# Side-chain changes in a minibinder against a pyridoxamine 5'-phosphate oxidase N-terminal domain-containing protein

The target was a pyridoxamine 5'-phosphate oxidase N-terminal domain-containing protein from unclassified Candidatus Gracilibacteria.

Target sequence: MEYTAILYELLSGNTYLSLATADENGTPWASPVVYEFDETQGNLFFISAPDSRHIRNISKNPTVAFSIYNSAQTVGNAFGIQGSGRVEEVDSMDMPAELRSSLLSKVSMIVLNRSHRFYKIMIDEIYLPHAERWKNDKPLRILVMKNNKNNP

Starting binder: MSPEVEKAKAEFFKAFKEFGDFRTANGVKFEKDADTEEKRAEYRRLLKKGKDALKAYRAARRS

Co-folded model of the target and the binder:
Amino acid sequence: MEYTAILYELLSGNTYLSLATADENGTPWASPVVYEFDETQGNLFFISAPDSRHIRNISKNPTVAFSIYNSAQTVGNAFGIQGSGRVEEVDSMDMPAELRSSLLSKVSMIVLNRSHRFYKIMIDEIYLPHAERWKNDKPLRILVMKNNKNNP
Amino acid sequence: MSPEVEKAKAEFFKAFKEFGDFRTANGVKFEKDADTEEKRAEYRRLLKKGKDALKAYRAARRS
């Protein structure tokens, strides 16, 4: 099983990630956001209104989780990304220009008509389900990305 | 699944295996981790090859 192929199929085959945030009390919130993946630096980018609940949560607690999957895939041996990271706001001009343009072309007019900002998920870990996870001697998940020290 | 789709899937997996093997052999996860321009260029080449094979696999599945 080639997990790198599965990872890139999932990253390029989906438009939304589900972002999991929590407020200062640990109350969770899930938000679908349109994303782009920066293959050079290993980051995800998204656009949101700064007054959205998930952005207010991030201002208090920048630690996030995320998932990316095709919800129409066949049940049983499905694949999806389980990930963790930290979010920060970024200046749109510090993003790769091609990713900024692609992201702006995909977001809804509703988002663009509100005051909006750009955000980066600095990925910490990504797991995929193990291909043979039905077997008792196999783990349920496989770590496919672990970021050590990243340059800011 | 048609033989064309099976072939395209095999090429997709093969291309990403080659990319993954390059990353492991050179200790890189992303292009930024490569310490020479030759390695960065090879990273981009192999990743493009994988992404092109994925595009072909998706096209084969739709036909």

All structures and binding effects described here came from computation rather than measurement.

## 1. R23Q

Compared with the starting design, R23Q was predicted to enhance affinity. Arg23, in the binder's first helix, had formed a hydrogen bond with target Thr4, whereas glutamine only grazed that residue. The contacts did not explain the gain, although a neutral side chain may have suited the site better than a charged one. This variant became the incumbent, the design to beat.

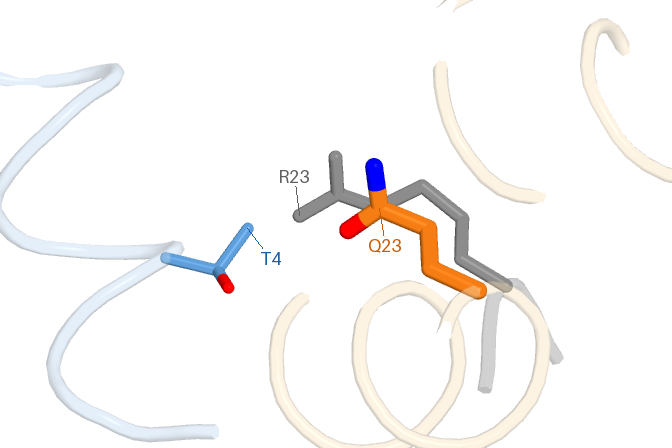
R23Q beside target Thr4, with the old side chain in gray, the new one in orange and target residues in blue. Here and below, any dashes link polar atoms that lie close in one sampled model; only those that persist from model to model count as bonds in the text.

## 2. G20S

Adding G20S was expected to tighten binding. Gly20, in the first helix, had scarcely reached target Thr4, but serine rested against it. The small side chain probably filled a gap, and replacing flexible glycine may also have steadied the helix. The change was kept.

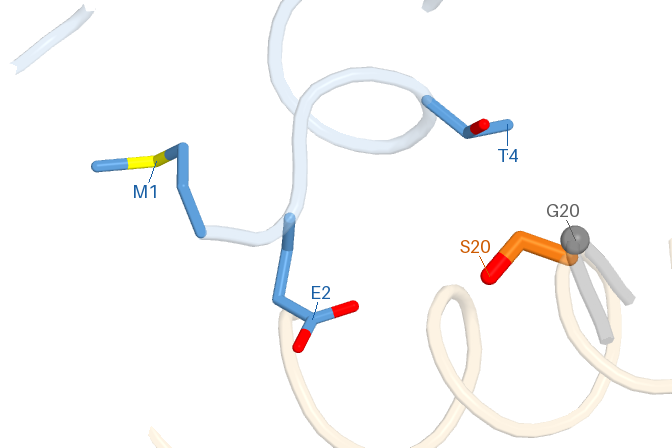
G20S with target Met1, Glu2 and Thr4.

## 3. F30Y

F30Y made for a worse predicted binder. Phe30, in the loop between the binder's helices, had lain against target Glu39, Gln41, Gly42 and Met145. Tyrosine gained a hydrogen bond to target Asn147 but lost the Glu39 contact. Accommodating the hydroxyl may have shifted the ring at a cost the new bond could not repay. Phe30 stayed.

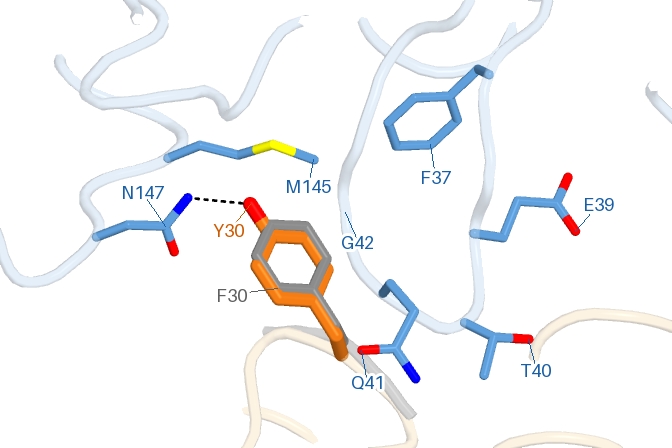
F30Y among target Glu39, Gln41, Gly42, Met145 and Asn147.

## 4. K29Y

In the model, K29Y strengthened the interface. Lys29, in the binder's loop, had merely brushed target Lys146, whereas tyrosine lay along Val144, Met145 and Lys146 of a target strand. A broad ring plausibly covered this surface better, and it removed a positive charge near Lys146. Although binder Tyr43 lost its hydrogen bond to the backbone of target Glu39, the variant became the incumbent.

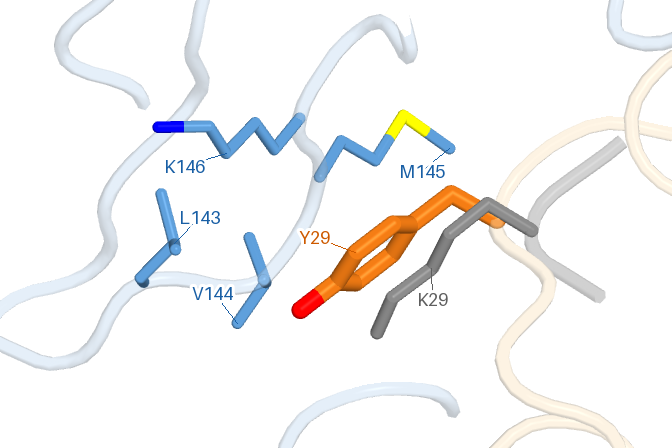
K29Y with target Leu143, Val144, Met145 and Lys146.

## 5. F16K

Relative to the incumbent, F16K was predicted to reduce affinity sharply. Phe16, in the first helix, had nestled against Thr4, Ala5 and Tyr8 of a target helix. The lysine variant could not be placed reliably, so its contacts were unknown. Putting a charge on this largely nonpolar patch was probably costly, as was losing the ring. The change was discarded.

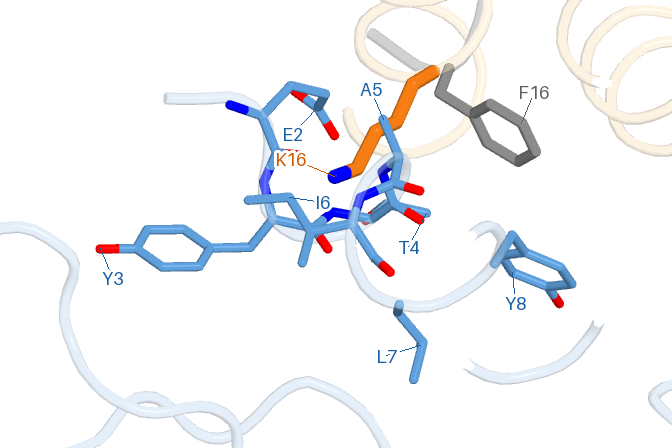
F16K, overlaid on the earlier design's pose, with target residues including Thr4, Ala5 and Tyr8.

## 6. R58Y

With R58Y, binding was expected to be about the same. Arg58, in the binder's second helix, had made hydrogen bonds to target Ser12 and the backbone of Glu9. Tyrosine gave up Ser12 but leaned against Glu9 and hydrogen-bonded to it, while binder Phe19 lost contact with target Tyr8. One set of interactions apparently substituted for another, and Arg58 was retained.

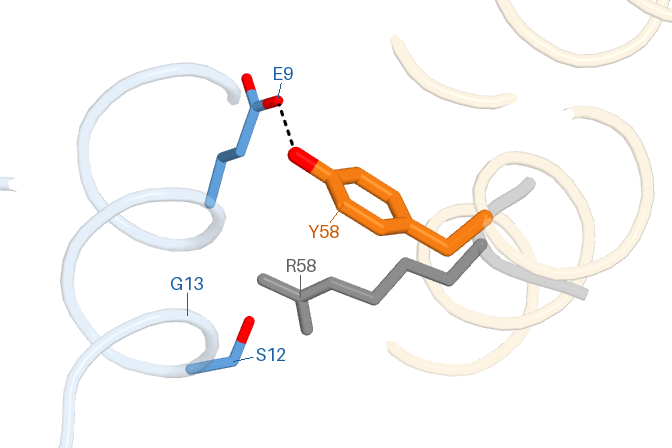
R58Y near target Glu9, Ser12 and Gly13.

## 7. L47D

L47D made for a far worse predicted binder. Leu47, in the second helix, had sat against target Tyr8 and Glu39, and the aspartate variant yielded no trustworthy binding arrangement. The change probably did double harm, taking nonpolar cover from Tyr8 and placing a negative charge near Glu39. Leucine remained.

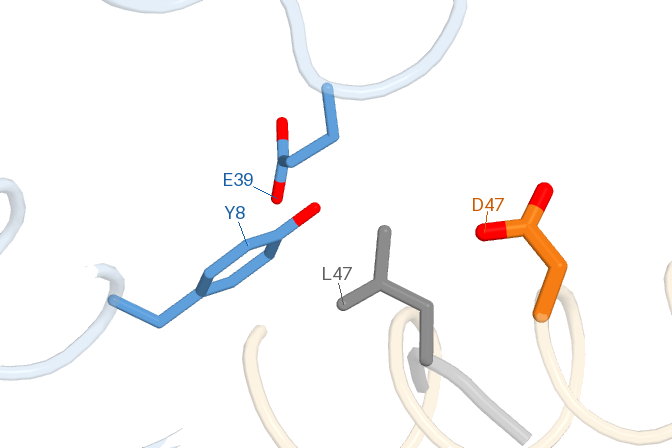
L47D with target Tyr8 and Glu39.

## 8. R61T

The model indicated that R61T left the interface about as strong as before. Arg61, near the end of the second helix, had formed a salt bridge with target Glu9. Threonine made no persistent contact, and binder Phe30 parted from target Asn147. Salt bridges open to water often contribute little, which may have applied here. The incumbent stood.

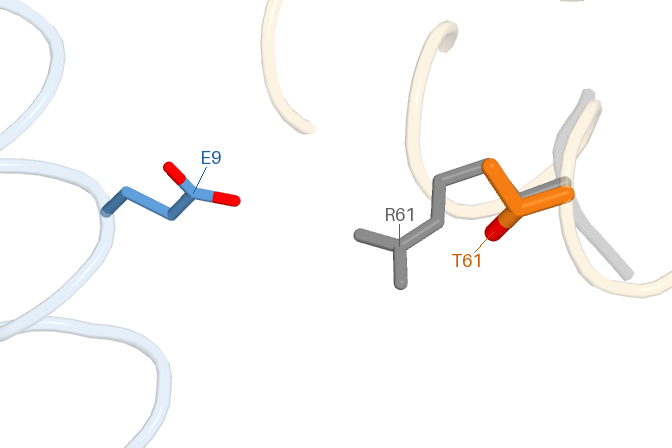
R61T and target Glu9.

## 9. F16L

Compared with the incumbent, F16L was predicted to lower affinity greatly. Like the lysine variant, it gave no dependable model of the complex. Because leucine is nonpolar, the result suggested that hydrophobicity alone was insufficient: target Thr4, Ala5 and Tyr8 seemed to need the breadth of a flat ring. Binder Phe16 was kept.

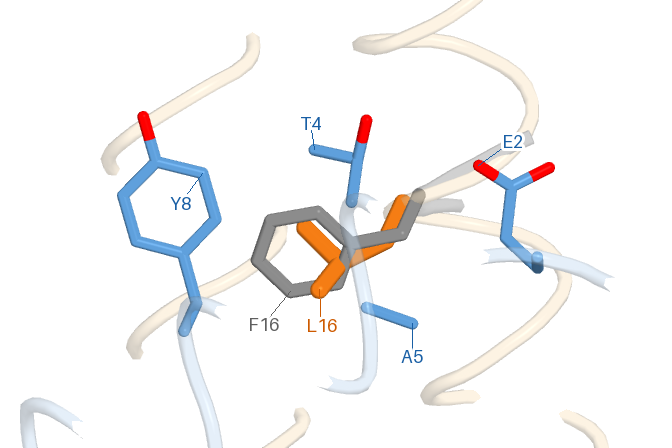
F16L with target Glu2, Thr4, Ala5 and Tyr8.

## 10. Q23M

Adding Q23M was expected to make little difference to binding. Where binder Gln23 had only skimmed target Thr4, methionine settled against both Thr4 and Met145. Binder Phe30 also exchanged target Asn147 for Phe37. Either neutral side chain evidently served, with no clear reward for the added nonpolar contact, so glutamine stayed.

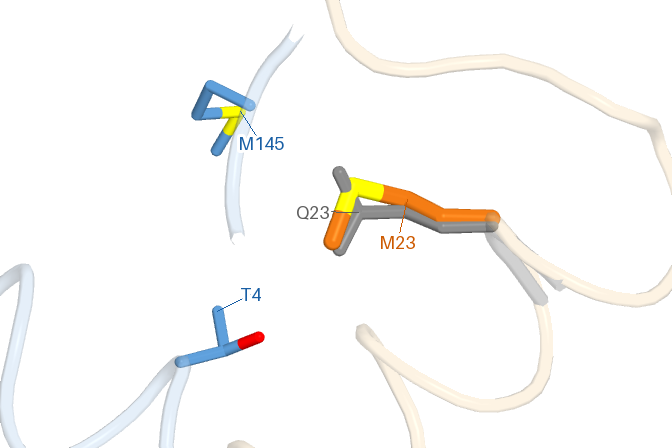
Q23M with target Thr4 and Met145.

## 11. F19S

F19S made for an essentially unchanged binder in the prediction. Phe19, in the first helix, had contacted target Thr4 and Tyr8, while serine had no lasting contact with the target. Although Phe19 shared these partners with Phe16, it seemed far less important, perhaps because it lay at the edge of the patch. The change was not adopted.

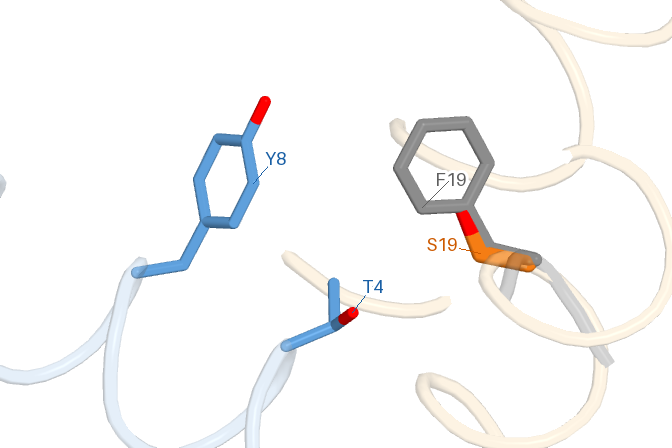
F19S with target Thr4 and Tyr8.

## 12. F30V

According to the model, F30V roughly preserved the strength of the interface. Valine kept Phe30's contacts with target Glu39, Gly42 and Met145, lost Ile123 and Asn147, and added Gln41. Binder Tyr43 regained its hydrogen bond to the Glu39 backbone, while binder Lys32 lost its own to Asn147. Together with F30Y, this suggested that nonpolar character mattered more here than a ring. The incumbent was unchanged.

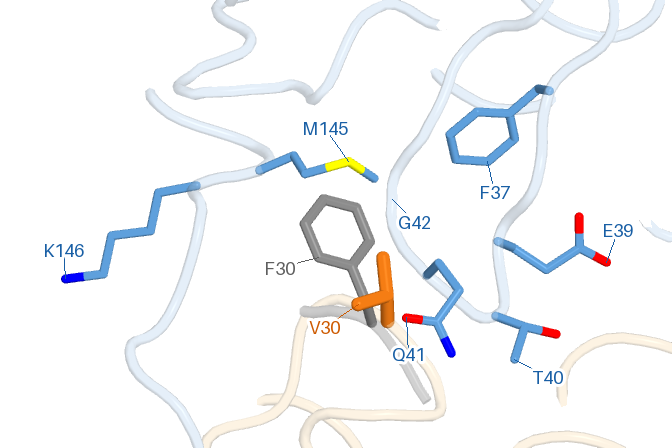
F30V among target Glu39, Gln41, Gly42 and Met145.

## 13. Y43F

Y43F was predicted to preserve the incumbent's affinity. Tyr43, in the second helix, had made only glancing contact with target Tyr8 and Glu39. Phenylalanine just brushed Glu39, and binder Phe30 picked up target Phe37. The hydroxyl had no steady hydrogen bond to the target in the incumbent, which probably made it dispensable. The variant was not taken forward.

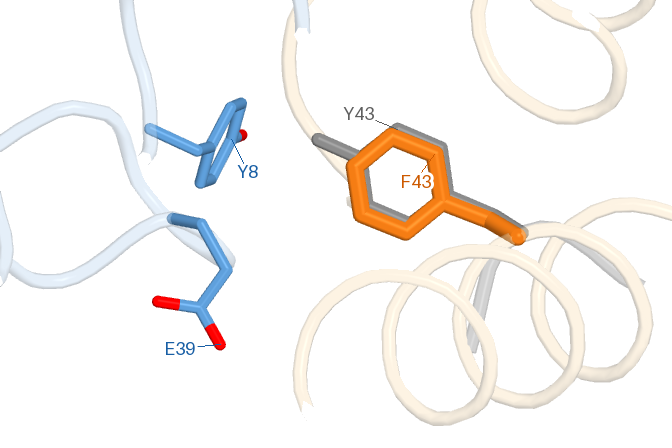
Y43F near target Tyr8 and Glu39.

## 14. F12I

Introducing F12I was expected to weaken binding. Phe12, in the first helix, had covered target Ala5 and Glu9, but isoleucine hardly reached Ala5. Binder Leu54 gained contact with target Tyr8, and binder Arg61 lost its salt bridge to Glu9. Since R61T had removed that bridge without evident cost, the missing ring was the likelier cause. Phe12 was retained.

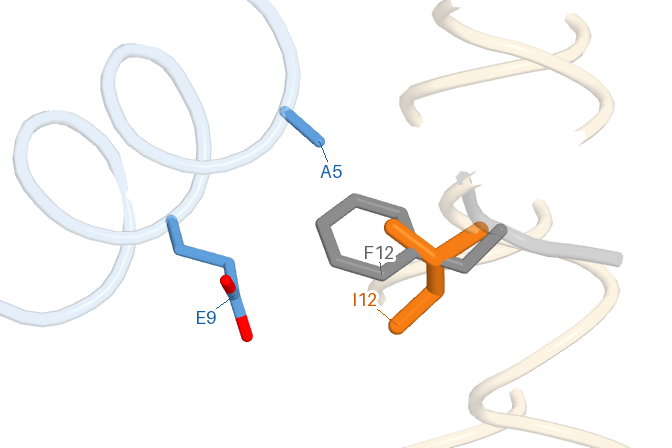
F12I with target Ala5 and Glu9.

## 15. F16W

F16W made for a poorer predicted binder, though the drop was smaller than with lysine or leucine. Tryptophan kept Phe16's contacts with target Thr4, Ala5 and Tyr8, but binder Lys51 lost touch with Tyr8. An aromatic side chain apparently sustained the binding arrangement, while the larger ring system may have crowded its neighbors. The change was rejected.

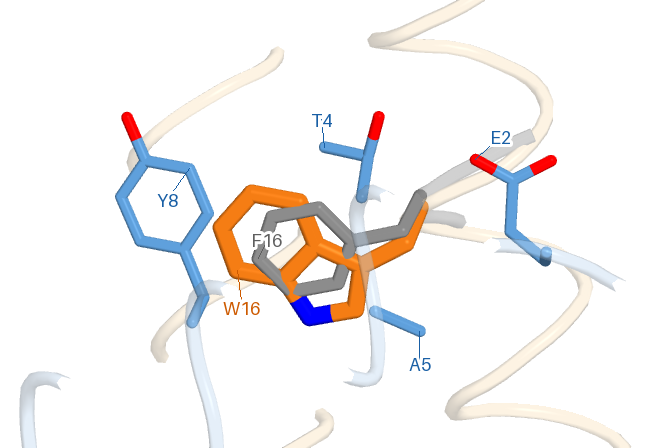
F16W with target Glu2, Thr4, Ala5 and Tyr8.

## 16. R61M

In the model, R61M left the interface about equally strong. Methionine gave up binder Arg61's salt bridge to target Glu9 and found no consistent partner. Its agreement with R61T supported the inference that the bridge added little. Arginine stayed in place.

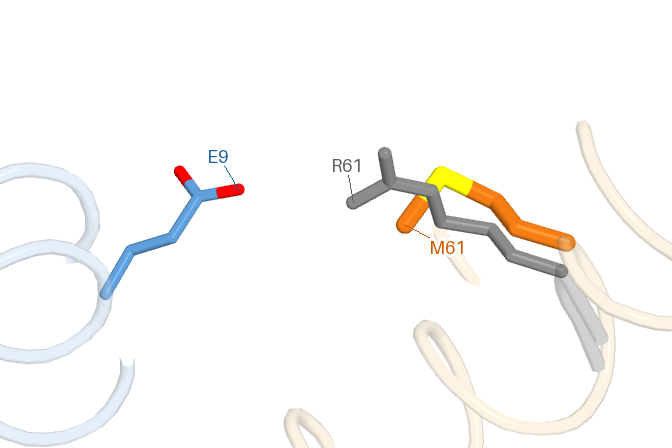
R61M and target Glu9.

## 17. K17A

Compared with the incumbent, K17A was predicted to leave affinity much the same. Lys17, in the first helix, had rested against target Glu2, and alanine still did, although binder Ser20 lost a hydrogen bond to Glu2. Neither that bond nor the lysine's charge appeared essential. The change was not carried forward.

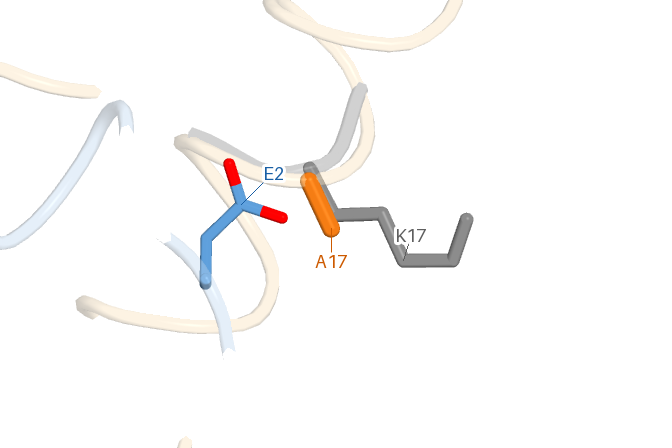
K17A beside target Glu2.

## The final design and what the target wants

The best design overall was G20S+R23Q+K29Y. It was predicted to bind far better than the starting design, and its interface was modelled with confidence.

Final binder: MSPEVEKAKAEFFKAFKEFSDFQTANGVYFEKDADTEEKRAEYRRLLKKGKDALKAYRAARRS

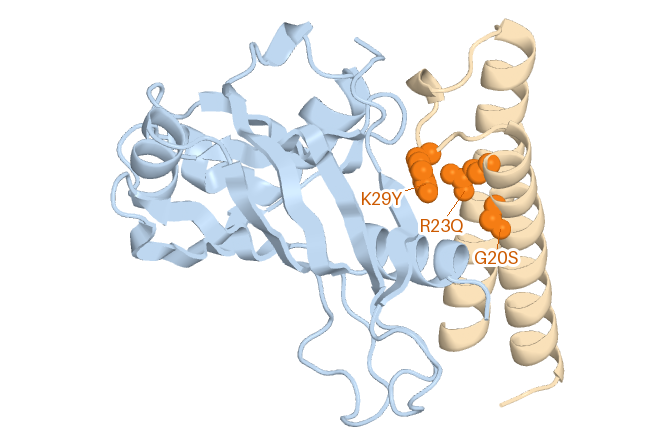
The final complex, with the target in pale blue, the binder in pale orange and the side chains changed by G20S+R23Q+K29Y as orange spheres.

The predictions favored a closely fitted nonpolar core against the target helix bearing Thr4, Ala5, Tyr8 and Glu9. Binder Phe16, Phe12 and Leu47 appeared to carry this core. Phenylalanine was preferred to every alternative tried at 16 and to isoleucine at 12, and leucine was strongly preferred to aspartate at 47.

Around the core, the predictions favored serine over glycine at binder position 20 and a neutral glutamine or methionine at 23, both near target Thr4. In the binder's loop, they favored tyrosine at 29, along target Val144 to Lys146, and a nonpolar phenylalanine or valine at 30. Binder Glu31 and Lys32 formed backbone hydrogen bonds with target Glu39 and Thr40, but their importance was not tested.

Binder positions 17, 19, 43, 58 and 61 tolerated the single changes tried. The predictions argued against placing a charge in the core, shrinking or enlarging the side chain at 16, removing the ring at 12, and adding a hydroxyl to the ring at 30.